Target, an amidohydrolase from Alphaproteobacteria: MRNANAIDAHVHIWDAQRRDDILICDAHPELNDRATSDALSAHLTGSRFSRAILVQSAPDNAHSDWLIEHTARLSTIAGVVAWIDPTANDALDRAECLIAQPRVCGVRLMLNRMTTPAQLLAVRPMAVLSLLAKNDVTIELLALSAQLDFAYDLAGAISGKIVVDHCGLPPQNAMADQIWRDRLQKLATRPNVATKLSGLIEPYAMMPPDHTLFAVMDFVLAQFGTDRLMAASNFPVVQLTAPEQTWEASLASWVQAHGFSPPEQASLWHNCAATWYPRTKQNVKLESPEND

Starting binder, a 92-residue minibinder and the first parent sequence: DDLDDLDDLDDEQREAYFDLKALAANADAQDDPDLFKAIVIRFLEAFKEDFEGLDFEVFAERMANMPNRSEALEELIRILAYFKRRRRRRRR

The structures and the binding outcomes described here all come from a structure prediction model; none was measured in a laboratory.

The site on the target combines three surfaces. Helical residues L92, V123, M126, A127 and L131 offer a greasy strip. Charges flank it: D93 and E96 are acidic, R124 and K134 basic. Beside them, the loop from G156 to G160 exposes backbone. The starting binder meets this site with a loop (E49 to D55), helix 4 (V58 to M63), a short turn at M66, and helix 5 (E75 to R90). In the model, L54 and F59 cover M126, I79 and F83 lie along the greasy strip, E75 pairs with R124, and R86 and R90 pair with D93 and E96.

## E52R, F59Y, E75R and F83H

With E52R, F59Y, E75R and F83H together, the binder is predicted to associate with the target far less readily than the parent sequence does, and the parent is kept. The model finds no dependable placement for this variant. In the parent, binder E75 forms a salt bridge with target R124, F59 covers V123 and M126, F83 touches L92 and L131, and E52 lies against K134. A likely contributor is E75R, which sets one positive charge against another at R124, though no substitution is tested alone.

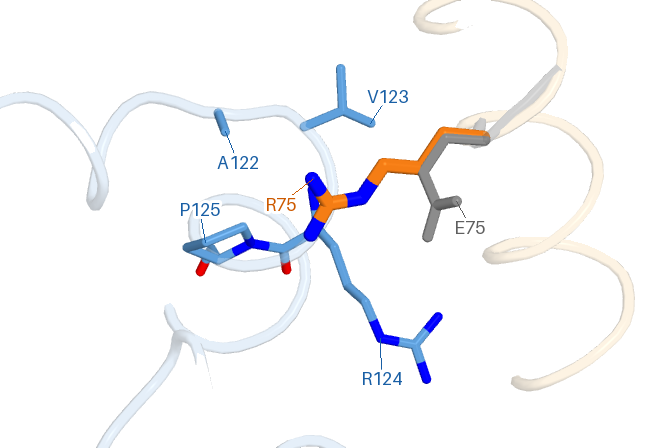
Close-up of E75R laid onto the parent pose, with the old side chain in gray, the new one in orange and target residues A122, V123, R124 and P125 in blue. These views use one predicted model apiece and draw its polar contacts as dashes; the text counts only contacts that most of the models share.

## E49N, A72Q, L76F and I79L

For the variant carrying E49N, A72Q, L76F and I79L, predicted affinity for the target falls far below that of the parent sequence, which stays in place. Again no trustworthy pose emerges. In the parent, L76 rests on target V123, I79 spans V123, R124 and A127, A72 grazes V123, and the backbone of E49 hydrogen-bonds to K134. L76F and I79L both keep a greasy side chain, so the contacts offer no clear reason for so large a drop.

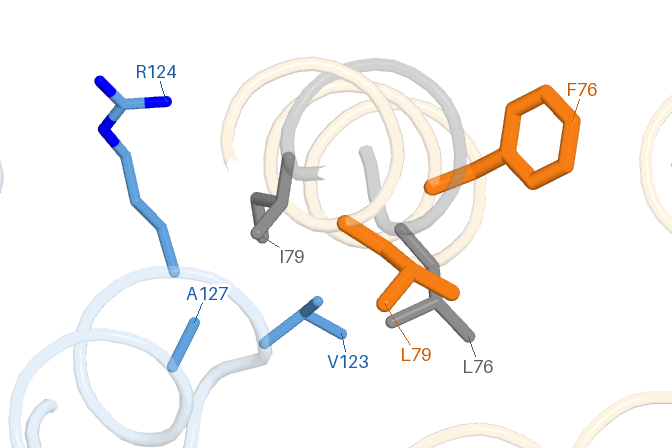
Close-up of I79L and L76F laid onto the parent pose, near target residues V123, R124 and A127.

## L54D, I79L and Y82E

Looking at L54D, I79L and Y82E, the computed binding verdict is strongly unfavorable, and the parent sequence is retained. The model cannot place this binder with any certainty. Parent L54 sits in the loop against target M126 and S130, while Y82 on helix 5 covers L92 and hydrogen-bonds to D93. L54D probably hurts by putting a charge where a greasy side chain met M126, but its share cannot be separated from the others.

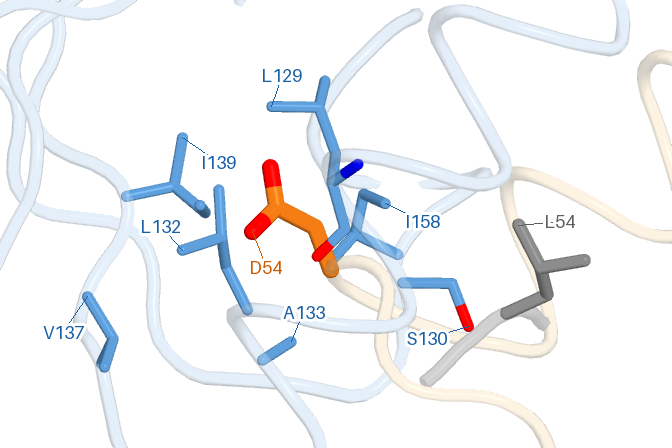
Close-up of L54D laid onto the parent pose, with target residues including S130, A133 and I158.

## E52D, L54V and F59L

Predicted binding strength for the E52D, L54V and F59L variant seems far lower than for the parent sequence, which is not replaced. Here a pose survives, but a thinner one. D52 and V54 make only slight contact, and L59 keeps V123 while losing M126. Elsewhere, F51 loses its backbone hydrogen bond to S130, V58 leaves G156 and M66 leaves V123; a salt bridge from R86 to E96 is gained. The smaller side chains at 54 and 59 may simply cover less of M126.

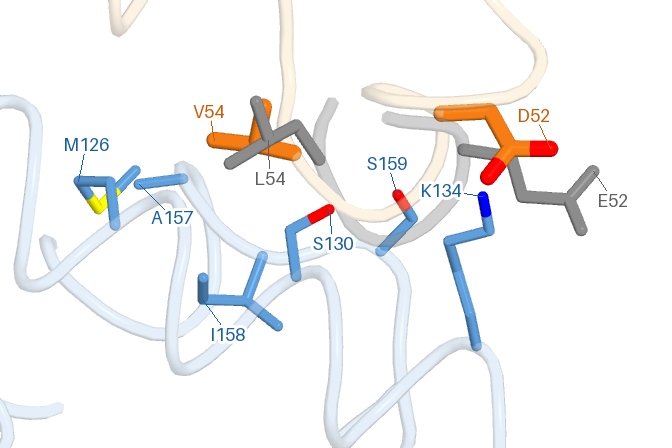
Close-up of L54V and E52D, near target residues M126, S130, K134 and S159.

## L76Y, Y82E and R90S

Together, L76Y, Y82E and R90S likely disfavor complex formation by a large margin in the prediction, so the parent sequence stands. No reliable pose is returned. In the parent, all three positions lie on helix 5: L76 touches target V123, Y82 reaches L92 and D93, and R90 forms a salt bridge with E96. One plausible reason is charge, since Y82E brings an acid to acidic D93 while R90S removes a positive partner from E96.

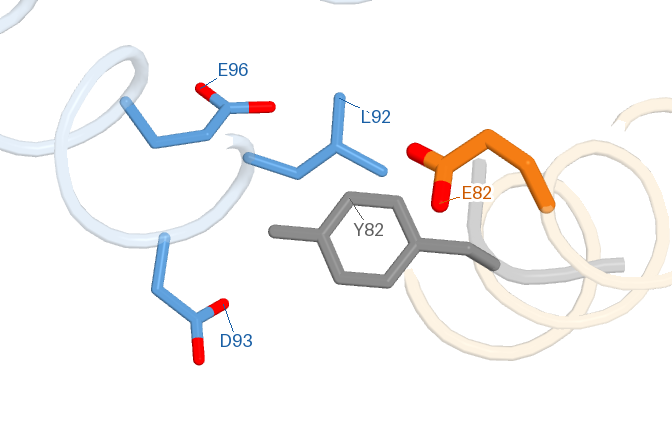
Close-up of Y82E laid onto the parent pose, near target residues L92, D93 and E96.

## D55R and M66F

Carrying D55R and M66F, the modelled complex appears more stable than that of the parent sequence, and both substitutions pass into a new parent. R55 keeps the loop's backbone hydrogen bond with target A157 and extends its contact from A157 to S159. F66, in the turn after helix 4, touches A122 and V123 just as M66 did. The wider reach of the longer R55 may help, but the pair is not separated.

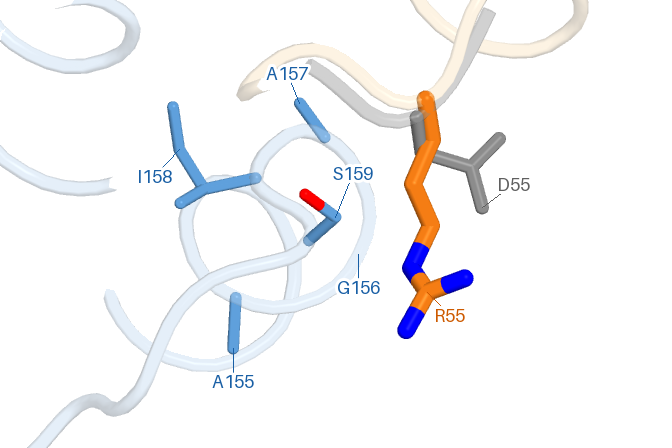
Close-up of D55R, near target residues G156, A157, I158 and S159.

## D50E, F51H, A72S and E75R

The D50E, F51H, A72S and E75R variant is predicted to associate with the target far less readily than the parent sequence, which is kept. Its placement is not dependable. In the parent, D50 brushes target S130, the backbone of F51 hydrogen-bonds to S130, A72 brushes V123, and E75 pairs with R124. The charge reversal at 75 again offers a probable reason, as arginine would face arginine, though three other changes accompany it.

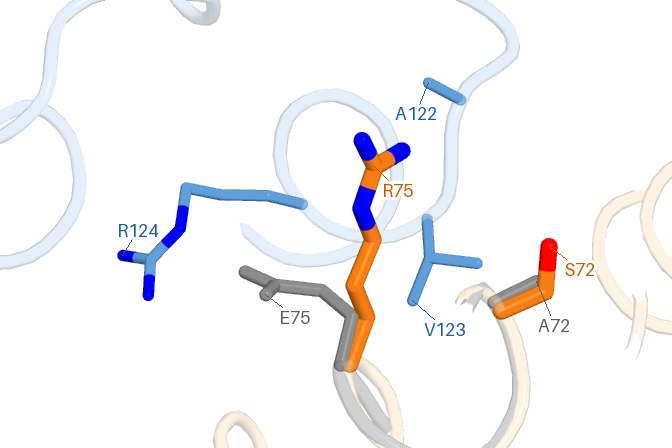
Close-up of E75R and A72S laid onto the parent pose, near target residues A122, V123 and R124.

## F66W and L76F

For the F66W and L76F variant, predicted affinity falls below that of the parent sequence, plainly but not drastically, and neither substitution is adopted. W66 still touches target A122 but exchanges V123 for L121, while F76 keeps the V123 contact made by L76. The larger ring system at 66 may fit less well than phenylalanine, although L76F could equally be responsible.

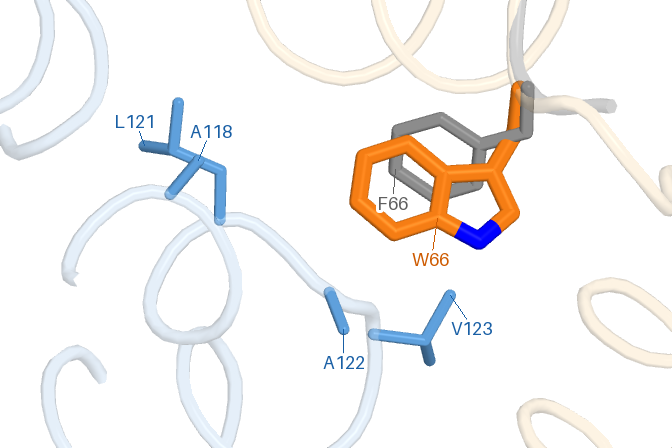
Close-up of F66W, near target residues A118, L121, A122 and V123.

## D32N, F66M and Y82R

Looking at D32N, F66M and Y82R, the predicted binding verdict is unfavorable, and the parent sequence remains. Residue 32 has no steady contact with the target before or after. M66 touches A122 and V123 as F66 does. R82 stays against L92 and swaps the tyrosine's hydrogen bond to D93 for a salt bridge. On paper the contacts look equivalent or better, so they do not explain the decline.

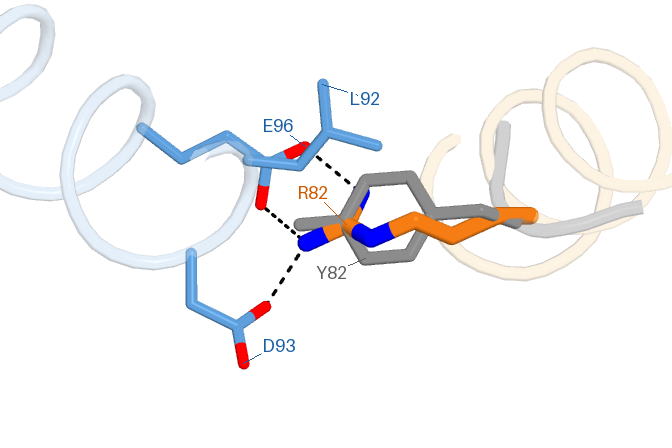
Close-up of Y82R, near target residues L92, D93 and E96.

## E45R, R55N and S70G

Predicted binding strength for the E45R, R55N and S70G variant seems higher than for the parent sequence, and all three substitutions are carried forward. Positions 45 and 70 make no steady contact with the target in either version. N55 gives up the S159 contact of R55 but keeps A157, and its side chain gains a hydrogen bond to the backbone of G156. That polar match is a reasonable explanation, though an effect from the two distant changes cannot be excluded.

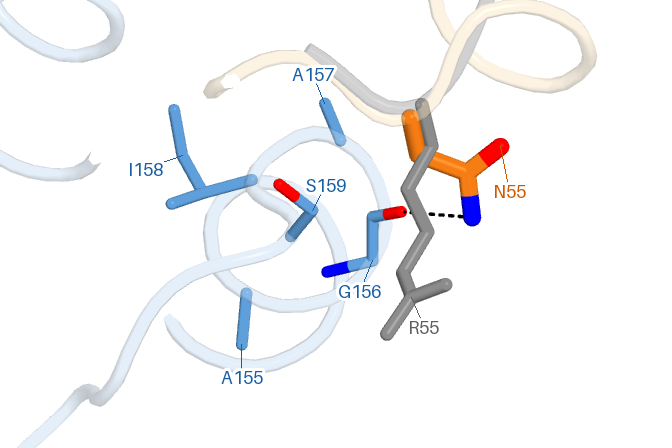
Close-up of R55N, near target residues A155, G156, A157 and S159.

## N26D, E49D, E52A and R87K

Together, N26D, E49D, E52A and R87K likely favor complex formation in the prediction, and all four enter the parent sequence. Positions 26 and 87 have no steady contact with the target. D49 keeps the backbone hydrogen bond to K134. A52 still touches K134, but the backbone hydrogen bond from position 52 to S159 is not seen in this pose. No contact is gained, so the improvement goes unexplained.

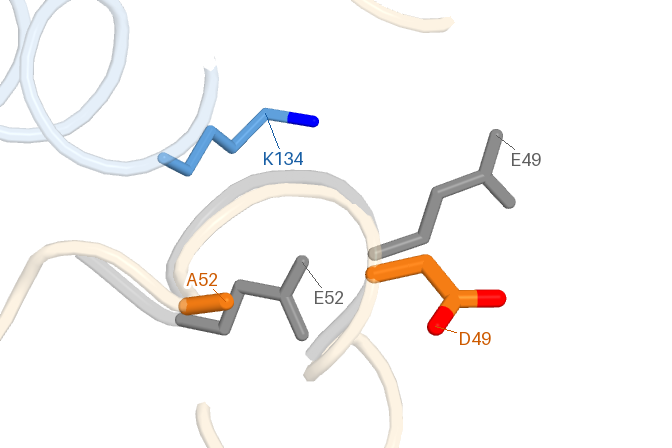
Close-up of E52A and E49D, near target residue K134.

## R62N, I79V and R86A

Carrying R62N, I79V and R86A, the modelled complex appears more stable than that of the parent sequence, and the three substitutions are adopted. Many contacts actually shrink: N62 only grazes L121 and A157, V79 keeps A127 but not V123 or R124, and A86 loses the salt bridge to E96. F51 and L54 also lose backbone hydrogen bonds to S130. In return, the Y82 side chain hydrogen-bonds to the backbone of L92, and F83 reaches A127. The smaller V79 may leave room for F83 there.

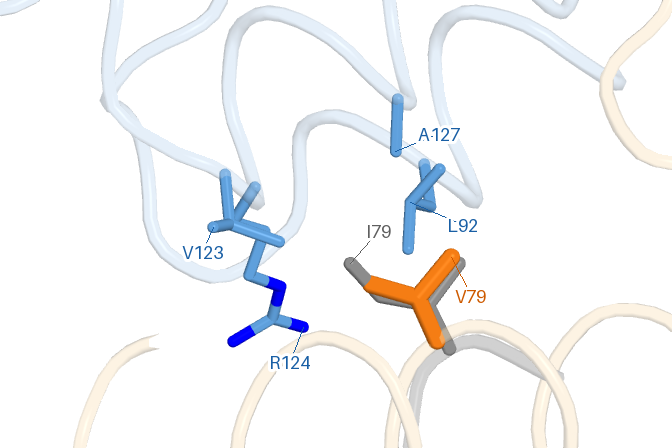
Close-up of I79V, near target residues L92, V123, R124 and A127.

## F51M, F59S and V79S

The F51M, F59S and V79S variant is predicted to associate with the target far less readily than the parent sequence, which is retained. The model gives no pose worth trusting. In the parent, F59 covers target V123 and M126, V79 touches A127, and F51 grazes S130. Two small polar serines replacing greasy side chains on a greasy strip probably weaken the fit, without showing which matters more.

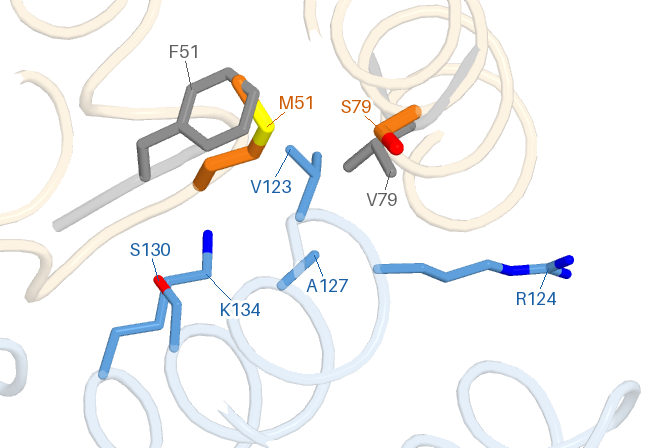
Close-up of V79S and F51M laid onto the parent pose, with target residues including R124, A127 and S130.

## G53S, L54V, F59Y and E75I

For the variant with G53S, L54V, F59Y and E75I, predicted affinity falls far below that of the parent sequence, which is unchanged. No firm pose results. Parent G53 makes backbone hydrogen bonds to target S130 and S159, L54 covers M126 and S130, F59 covers V123 and M126, and E75 pairs with R124. E75I removes the negative charge from that last pair, a likely cost, but one of four untested individually.

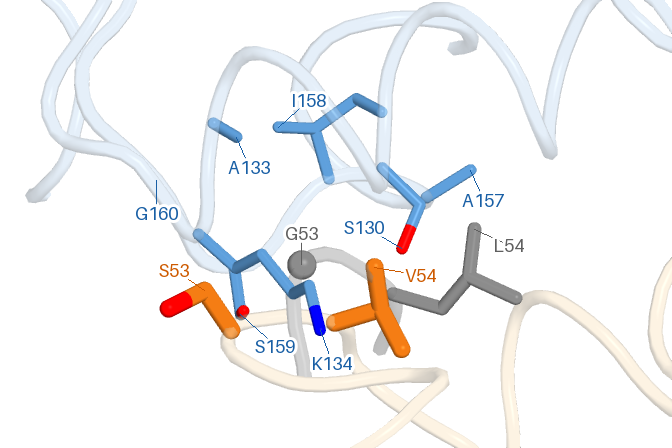
Close-up of G53S and L54V laid onto the parent pose, with target residues including S130, K134 and S159.

## L54A and F59I

Looking at L54A and F59I, the predicted binding verdict is strongly unfavorable, and the parent sequence stays. A54 loses contact with M126 and S130, leaving a backbone hydrogen bond to S159. I59 keeps M126 but loses V123. Nearby, A52 and G53 lose backbone hydrogen bonds, while D50 gains one to K134. Less greasy surface at both positions is the likely reason, shared between them.

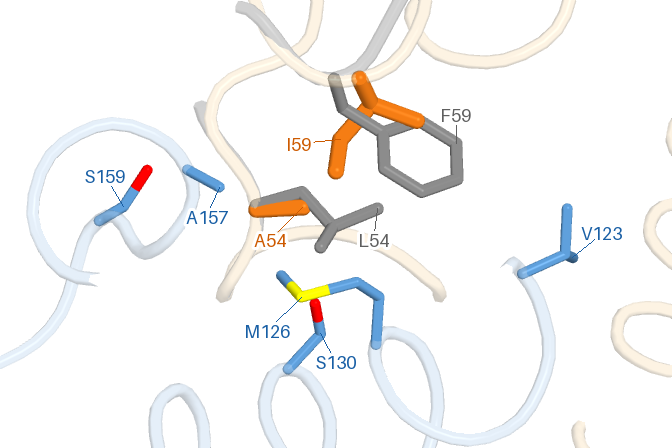
Close-up of L54A and F59I, near target residues V123, M126, S130 and S159.

## F59A, F66I and E75F

Predicted binding strength for the F59A, F66I and E75F variant seems far lower than for the parent sequence, which is kept. The model settles on no dependable pose. Parent F59 covers target V123 and M126, F66 touches A122, and E75 pairs with R124. F59A strips away most of a large greasy side chain, probably at a cost, but the loss of charge at 75 cannot be ruled out.

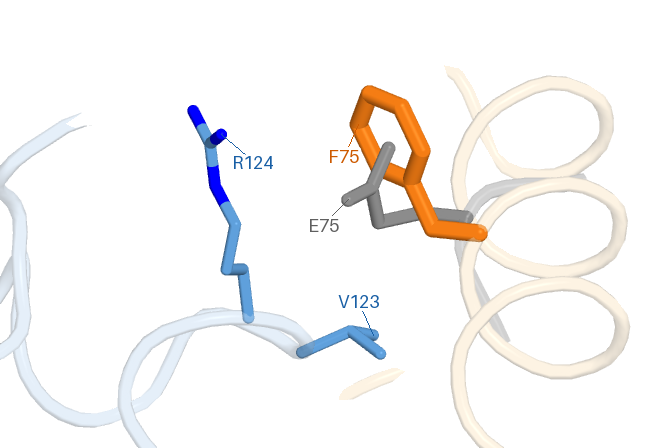
Close-up of E75F, near target residues V123 and R124.

## What this target wants from a binder

The best design is therefore the parent sequence established by R62N, I79V and R86A, predicted to bind far better than the starting binder: DDLDDLDDLDDEQREAYFDLKALAADADAQDDPDLFKAIVIRFLRAFKDDFAGLNFEVFAENMANFPNRGEALEELIRVLAYFKRAKRRRRR

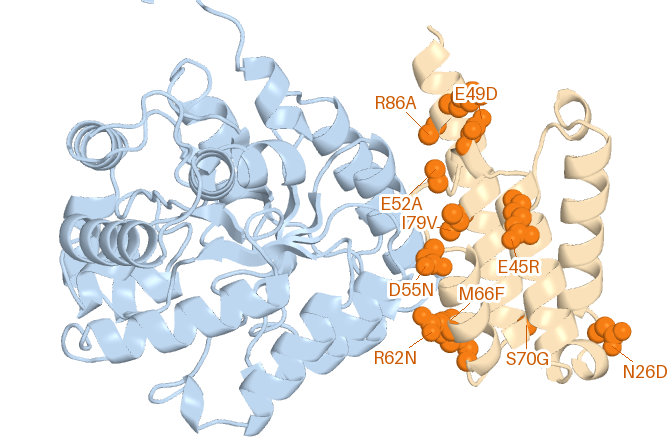
The whole final complex, with the target in pale blue, the binder in pale orange and the side chains that differ from the start as orange spheres.

The predictions favor greasy side chains at the center of the interface. F59, over V123 and M126, is replaced by tyrosine, leucine, serine, isoleucine and alanine, and every such variant falls far behind. L54 fares the same with aspartate, valine and alanine. These changes always come in company, so the pattern is suggestive, not proof. At 79, valine appears in an improved variant, leucine and serine only in much weaker ones. At 66, phenylalanine is favored over tryptophan, methionine and isoleucine, again without isolation.

Charge matters at the edges. E75 suits R124: arginine, isoleucine and phenylalanine there all accompany large losses. Y82 suits L92 and D93 better than glutamate or, less severely, arginine. Yet not every charged contact is needed, since R86A and E52A both sit in improved variants.

Along the target's G156 to G160 loop, a small polar side chain such as N55 looks well suited, and G53 is best left alone on present evidence. What to avoid, then, is polarity or lost bulk at 54 and 59, and a missing or reversed charge at 75.